Client: The target is DNA-damage-inducible protein I from Enterobacterales.

Target sequence: MLYVEVTIDKKKELPKGALSALAVEFNKRLQSKFPDIEATIRMAGIDKLSVRNGTADDKDVIEQILQETWESADDWFF

Starting minibinder: GEEEEEEEKEEIRKLFILAIGAKTKEEVDKYIDLLFEKYKLSSGTLIEYIEIYREIAKEEGEYNEEIEKYIEKLIIKFLYLLFKLSQ

The two are predicted to dock like this:
């Protein structure tokens, strides 16, 4: 099982509902590529993407999915 | 003066709107780079300009839900840039 954690610096102000909407959409896209994956997004002290139980290639794909998800906010943040 | 400050705020608004409406990553990056280079915005001050813009729109009666959604989407795209740079 792949475990993904995204932390966002807690000093940044996300628009209302953006954190939860991003988490929902990111998990949806991840699960279309990795049938056995779980991702969490939370506020913390730094911006970081962490992947556990995956290869370096898995991390590259996951990072690309995060970028595409975040950059396509028009598709999921209304 | 105040007149020059208003023209600067309007140009910043125009660049943000162009960045939101851009169809390619290269165009988005171009407009964001112009904001940083032309107006000397640091990573931390862009959010402050967005808040000033929101306040002015409210005071002038031009603020609406559609403009707020453009602002929020720009904030989201800008926060990804900050996330990427911190990696």
């Amino acid at each position: 099982m792949l475990y993904v954690e995204v932390t966002i610096d807690k000093k940044k102000e996300l628009p209302k509902g953006a954190l939860s909407a991003l988490a929902v959409e990111f998990n949806k896209r991840l699960q279309s590529k990795f049938p056995d994956i779980e991702a969490t997004i939370r506020m913390a002290g730094i911006d970081k993407l962490s992947v556990r139980n995956g290869t370096a290639d898995d991390k590259d794909v996951i990072e690309q999915i995060l970028q595409e998800t975040w950059e396509s906010a028009d598709d999921w943040f209304f | 003066g105040e007149e020059e400050e208003e023209e600067e705020k309007e140009e910043i608004r125009k660049l943000f709107i162009l960045a939101i409406g851009a169809k390619t990553k290269e165009e988005v990056d171009k407009y964001i780079d112009l904001l940083f280079e032309k107006y000397k915005l640091s990573s931390g001050t862009l959010i402050e300009y967005i808040e000033i813009y929101r306040e002015i729109a409210k005071e002038e009666g031009e603020y609406n839900e559609e403009i707020e959604k453009y602002i929020e989407k720009l904030i989201i795209k800008f926060l990804y840039l900050l996330f990427k740079l911190s990696q």

Consultant: Every structure and binding effect discussed here is a computational prediction, not a measurement.

Client: Does the binder attach better after K73R, in its fourth helix?

Consultant: Yes, it is predicted to attach better. The starting design has no reliable placement on the target. Now binder R73 lies against target A73, D74 and F77, forming a salt bridge with D74 and a hydrogen bond to the F77 backbone. Arginine's broad, charged tip probably suits this mix of partners. This becomes the parent sequence.

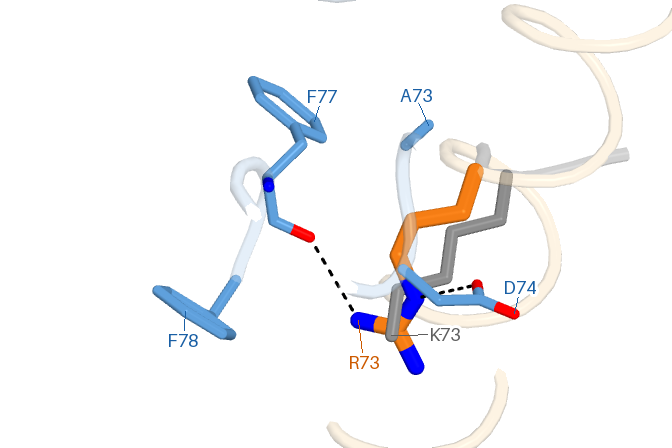
K73R beside target A73, D74, F77 and F78, with the old side chain gray, the new one orange and target residues blue. Dashes in these pictures mark polar contacts in a single prediction; the text follows the consensus of the predictions, so the two can differ.

Client: Do Y80G and S86A, both in helix 4, favor or disfavor binding?

Consultant: They favor predicted binding, and both are kept. Binder Y80 rested on target Q67, W70 and E71, whereas glycine only grazes W70. Binder A86 gives up serine's hydrogen bond to target D47. In exchange, binder I76, F83 and K84 gain packing against target W70, L49 and Q67, respectively. Removing the ring may let the helix settle closer, though neither mutation is tested alone.

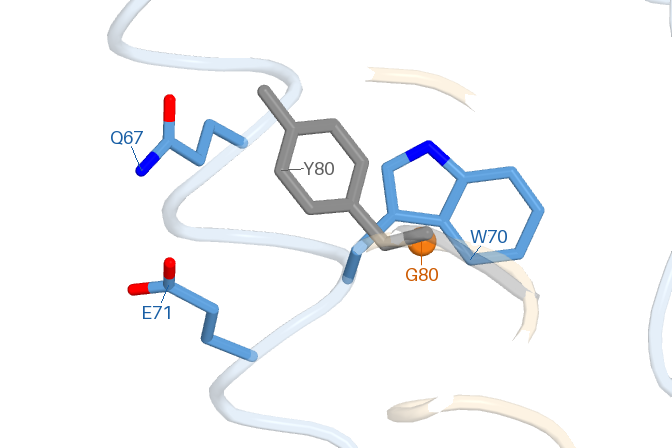
Y80G with target Q67, W70 and E71.

Client: Which direction does binding move with I76E, L82F and Q87R?

Consultant: Sharply downward in the prediction, with no dependable pose left. Binder I76 sat among target P15, A18, W70, A73, W76 and F77, and burying a charge in that hydrophobic patch is a likely problem. But binder L82 also touched target K12, and the terminal Q87 hydrogen-bonded to the target backbone at D47 and L49, so any of the three could contribute.

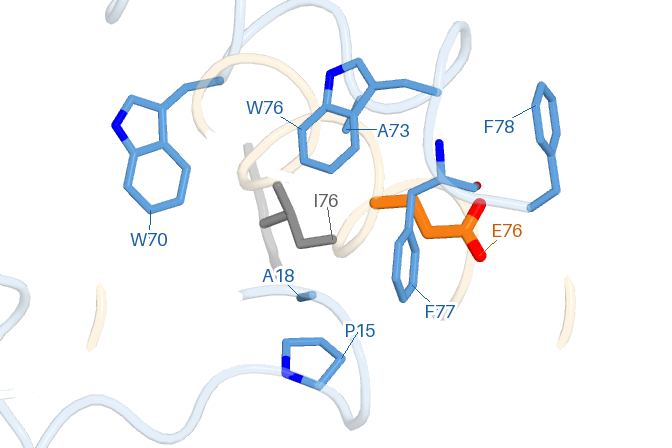
I76E laid onto the earlier design's pose, with target P15, A18, W70, A73, W76, F77 and F78.

Client: Do L79M and G80I leave the target bound more firmly than the parent sequence does?

Consultant: No, far less firmly, by prediction, and the placement becomes uncertain. In helix 4, binder L79 leaned on target K12 and L14, and G80 skimmed target W70. Branched isoleucine might crowd that spot, but methionine's share of the effect is unknown.

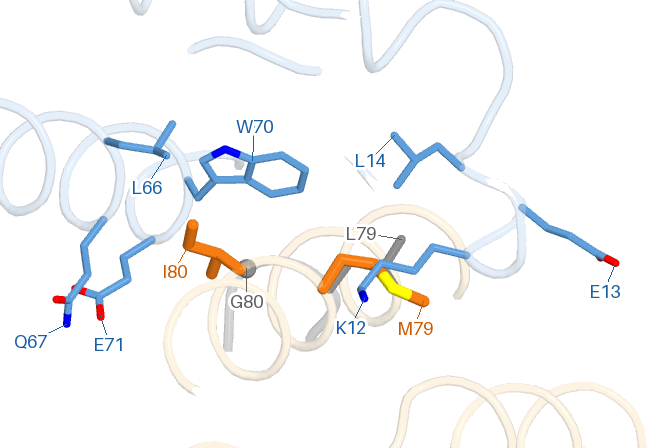
L79M and G80I near target K12, L14 and W70.

Client: Is the variant with D29N, Y70K and L79A worse at binding?

Consultant: No, it is predicted to be far better, and all three carry forward. Binder A79 keeps target K12 and trades L14 for W70. N29, in binder helix 2, just brushes target E71, while binder position 70 has no lasting contact before or after. Binder K25 gains a salt bridge to target D75, and binder K77 reaches target A73, although binder R73 loses its bridge to target D74. A smaller residue 79 and a more positive charge may both suit this surface, but their effects cannot be separated.

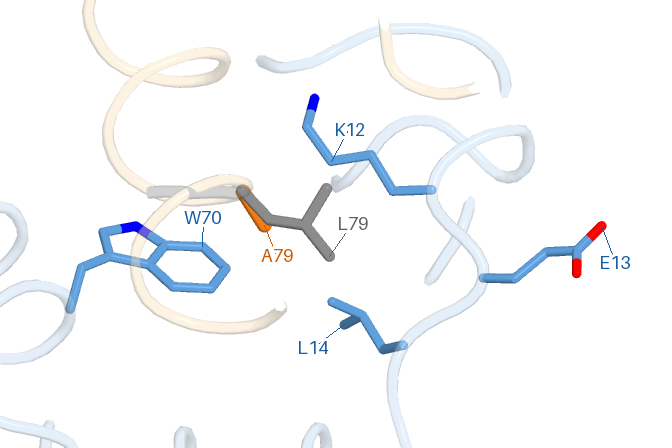
L79A with target K12, E13, L14 and W70.

Client: Does the binder attach better after K25S, I47P and L81V?

Consultant: No, it is expected to attach much less well. Serine at binder position 25 loses the bridge to target D75 and hardly reaches D74. Binder P47 still meets target E13, as isoleucine did, but may distort helix 3. Binder V81 adds only a faint touch on target Q67. Both the lost charge and the proline are plausible causes.

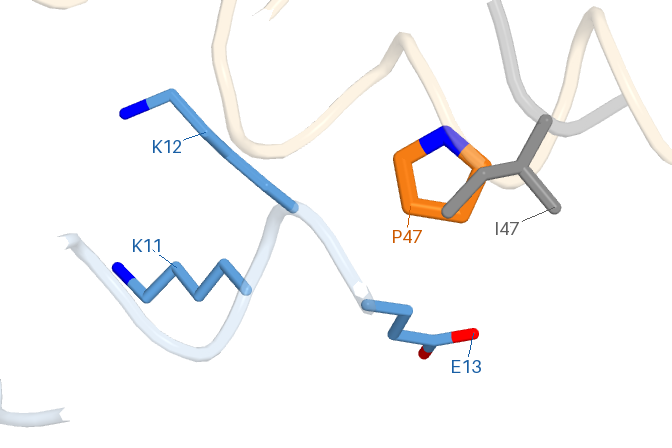
I47P with target K11, K12 and E13.

Client: Do S43N and K84R favor or disfavor binding?

Consultant: They disfavor it in the model. In binder helix 3, S43 scarcely reached target K11 and K12, while asparagine hydrogen-bonds to both backbones. Binder R84 sits against target Q67, as lysine did. These contacts don't explain the decline.

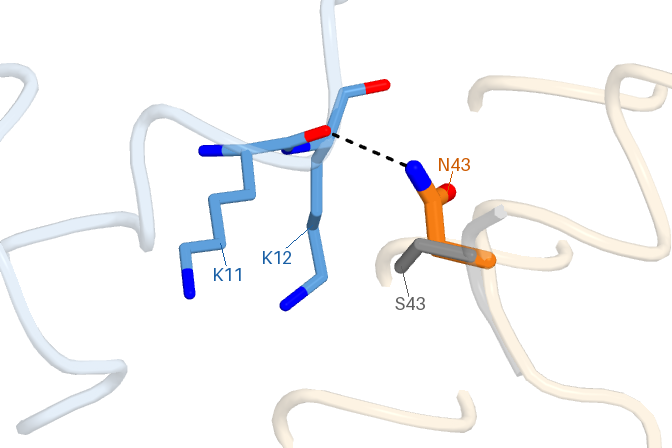
S43N with target K11 and K12.

Client: Which way does binding move with E72W?

Consultant: Steeply downward, as computed. Binder E72, in helix 4, lay against target P15 and F77, and tryptophan retains only P15. Binder K25 loses target D74 and D75, and binder K69 loses its hydrogen bond to the backbone of target F78. The large ring may shift the binder off these contacts.

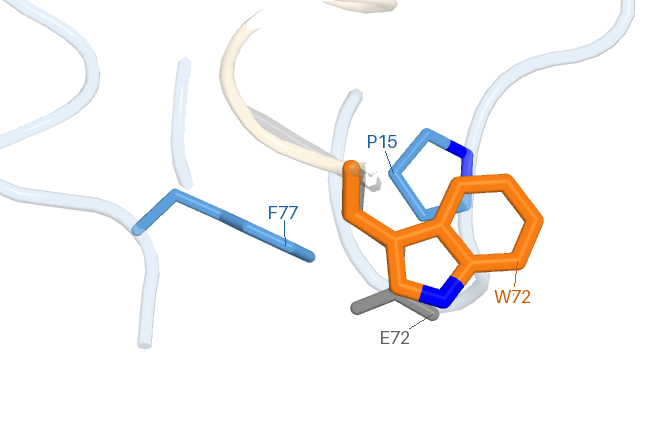
E72W with target P15 and F77.

Client: Does E72A hold the target more firmly than the parent sequence?

Consultant: No, less firmly, according to the prediction. Alanine still touches target P15 and F77, but the bond from binder K69 to target F78 goes again, as does the contact of binder I47 with target E13. Since larger and smaller replacements both lose that bond, glutamate may help position K69.

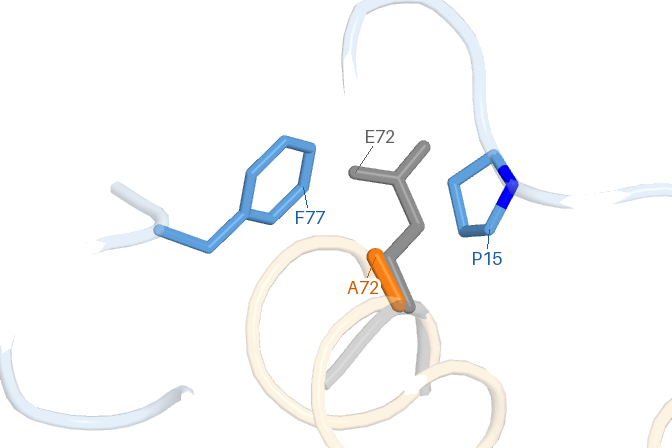
E72A with target P15 and F77.

Client: Is the D33R variant worse at binding?

Consultant: No, it is predicted to be about equivalent, so the parent sequence stands. Binder D33, in helix 2, had no consistent partner. Arginine forms a salt bridge with target E71, while binder I47 loses target E13. An added bridge need not bring a net gain.

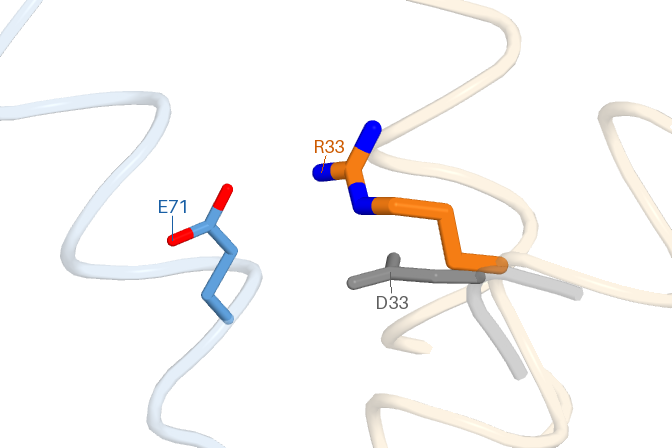
D33R with target E71.

Client: Does the binder attach better after K77R?

Consultant: No, the modelled attachment is weaker. Binder K77, in helix 4, lay along target E71 and A73 and paired with D74. Arginine pairs with E71 instead and leaves A73. Binder R73 regains its bridge to target D74, but binder K25 loses target D74 and D75. The same charge in a different shape apparently rearranges the network for the worse.

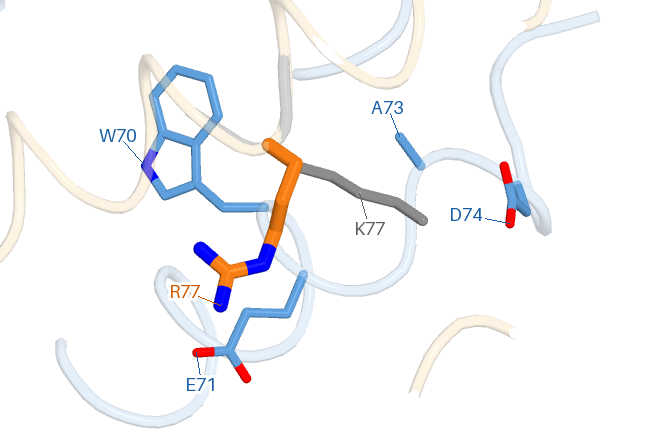
K77R with target W70, E71, A73 and D74.

Client: Does G80P favor or disfavor binding?

Consultant: It strongly disfavors predicted binding, leaving no trustworthy pose. Binder G80 made only slight contact with target W70. Proline lacks the backbone hydrogen that a helix needs, so it probably disrupts helix 4, which carries most of the interface.

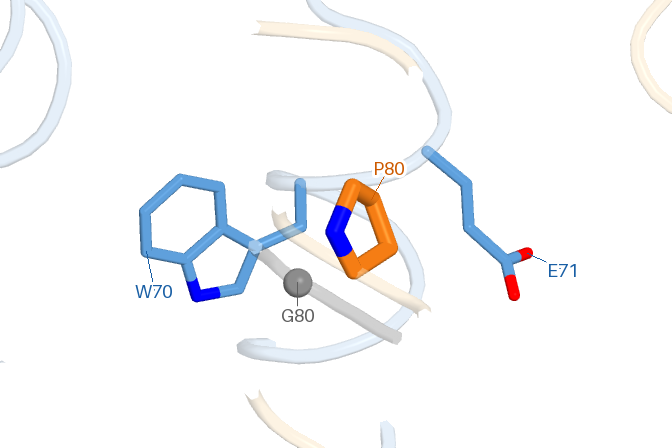
G80P with target W70 and E71.

Client: Which direction does binding move with I76L?

Consultant: Far downward, in the prediction. Leucine keeps target A18, A73, W76 and F77 but loses isoleucine's packing on target P15 and W70, making a backbone hydrogen bond to W70 instead. Binder K77 also slips off target E71 and A73. The two side chains are isomers, so this patch seems to select for shape as well as hydrophobicity.

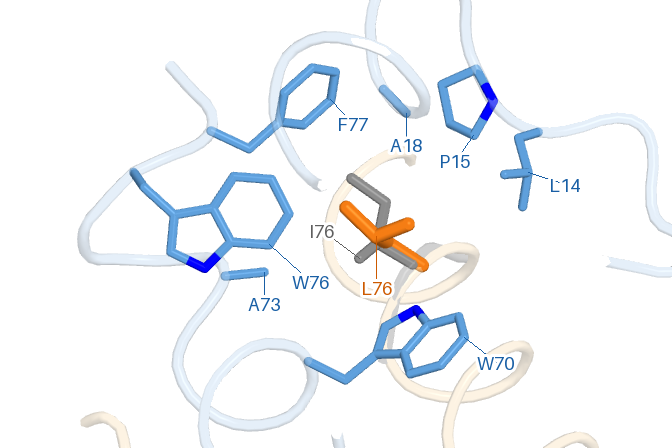
I76L among target L14, P15, A18, W70, A73, W76 and F77.

Client: Do A79D and L82A leave the target more firmly bound?

Consultant: No, the expected hold is less firm. Binder D79 still contacts target K12 and W70, with no salt bridge to that lysine. Binder A82 only skims target K12, which leucine rested on, and D47. Binder K77 loses target E71 and A73. An unpaired charge or the thinner packing could be responsible.

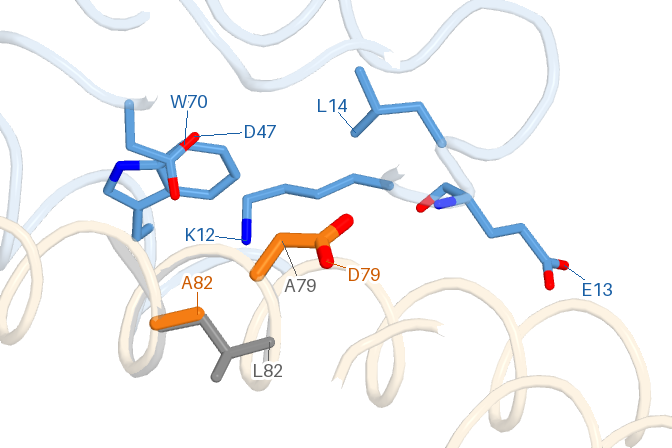
A79D and L82A near target K12, D47 and W70.

Client: Is the K77S variant worse at binding?

Consultant: Yes, it is predicted to be far worse, with no well-defined placement. Serine is neutral and probably too short to replace lysine's bridge to target D74 or its contacts with target E71 and A73. Together with K77R, this suggests that charge, reach and shape all matter here.

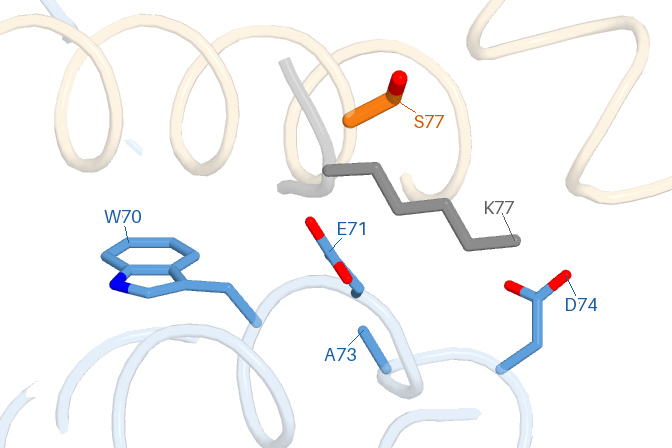
K77S with target W70, E71, A73 and D74.

Client: Does the binder attach better after I76F, G80I and L82Y?

Consultant: No, much less well in the model, which settles on no reliable pose. All three enlarge helix 4 residues that faced the target: 76 at the hydrophobic patch, 80 at target W70 and 82 at target K12. Crowding is a reasonable guess, but no single mutation can be blamed.

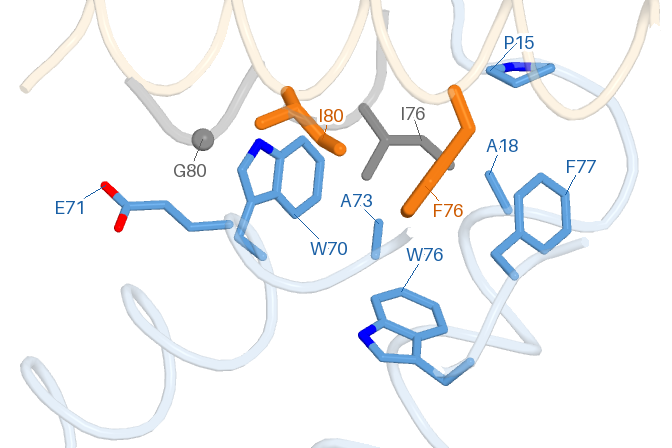
I76F and G80I near target P15, A18, W70, W76 and F77.

Client: Do D33R, S43N and L85A favor or disfavor binding?

Consultant: They favor predicted binding, and all are kept. Binder N43 rests against target K12, which serine hardly reached. Binder positions 33 and 85 have no persistent target contact before or after. D33R alone was neutral, and S43N with K84R was unfavorable, so the gain may depend on L85A or on the combination. The contacts leave this unexplained.

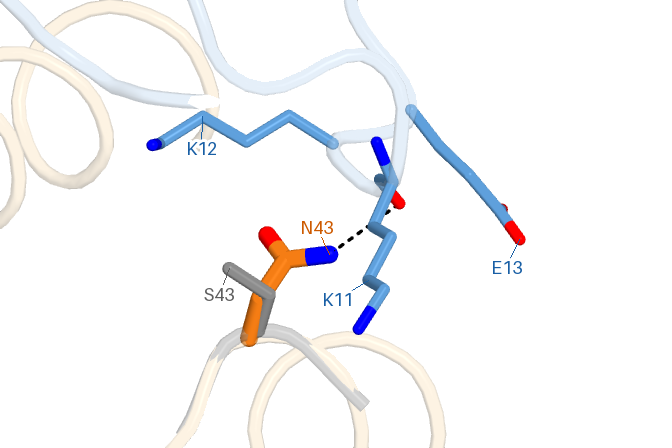
S43N with target K11, K12 and E13.

Client: Which candidate is best overall?

Consultant: That last one, which is predicted to bind far better than the start, with a confidently modelled interface. It carries D29N, D33R, S43N, Y70K, K73R, L79A, Y80G, L85A and S86A.

Final sequence: GEEEEEEEKEEIRKLFILAIGAKTKEEVNKYIRLLFEKYKLSNGTLIEYIEIYREIAKEEGEYNEEIEKKIERLIIKFAGLLFKAAQ

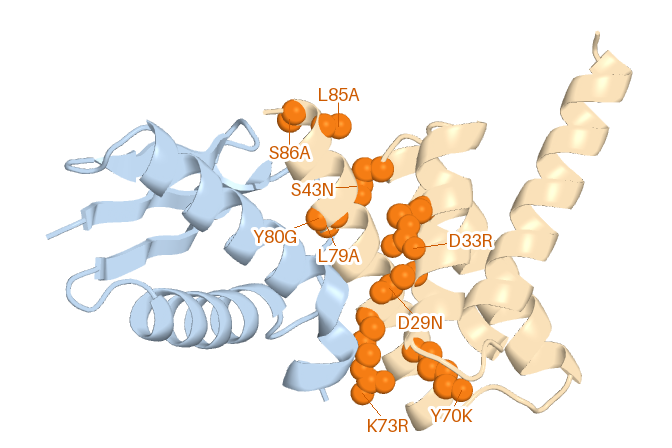
The final complex, with the target pale blue, the binder pale orange and side chains that differ from the start as orange spheres.

Client: What does this target want from a binder?

Consultant: The predictions favor an unbroken helix with two hydrophobic anchors. Binder I76 fits the patch around target P15, A18, W70, W76 and F77, where even leucine does much worse. Binder F83, never varied, contacts target V6, L49, L66 and W70. Between them, the preferred designs have small residues, A79 and G80, facing target W70.

Around this core, they favor binder lysines at 25 and 77 for target D75 and D74, arginine at 73 for the target F77 backbone, and glutamate at 72, which may support binder K69 against target F78. Binder L82 covers target K12, and binder Q87 hydrogen-bonds to the target backbone at D47 and L49, though neither is tested alone.

They argue against proline at binder position 80, tryptophan or alanine at 72, and serine or arginine at 77. Less certainly, because the mutations came in groups, they discourage charge or an aromatic ring at 76, isoleucine at 80, and removing the positive charge at 25.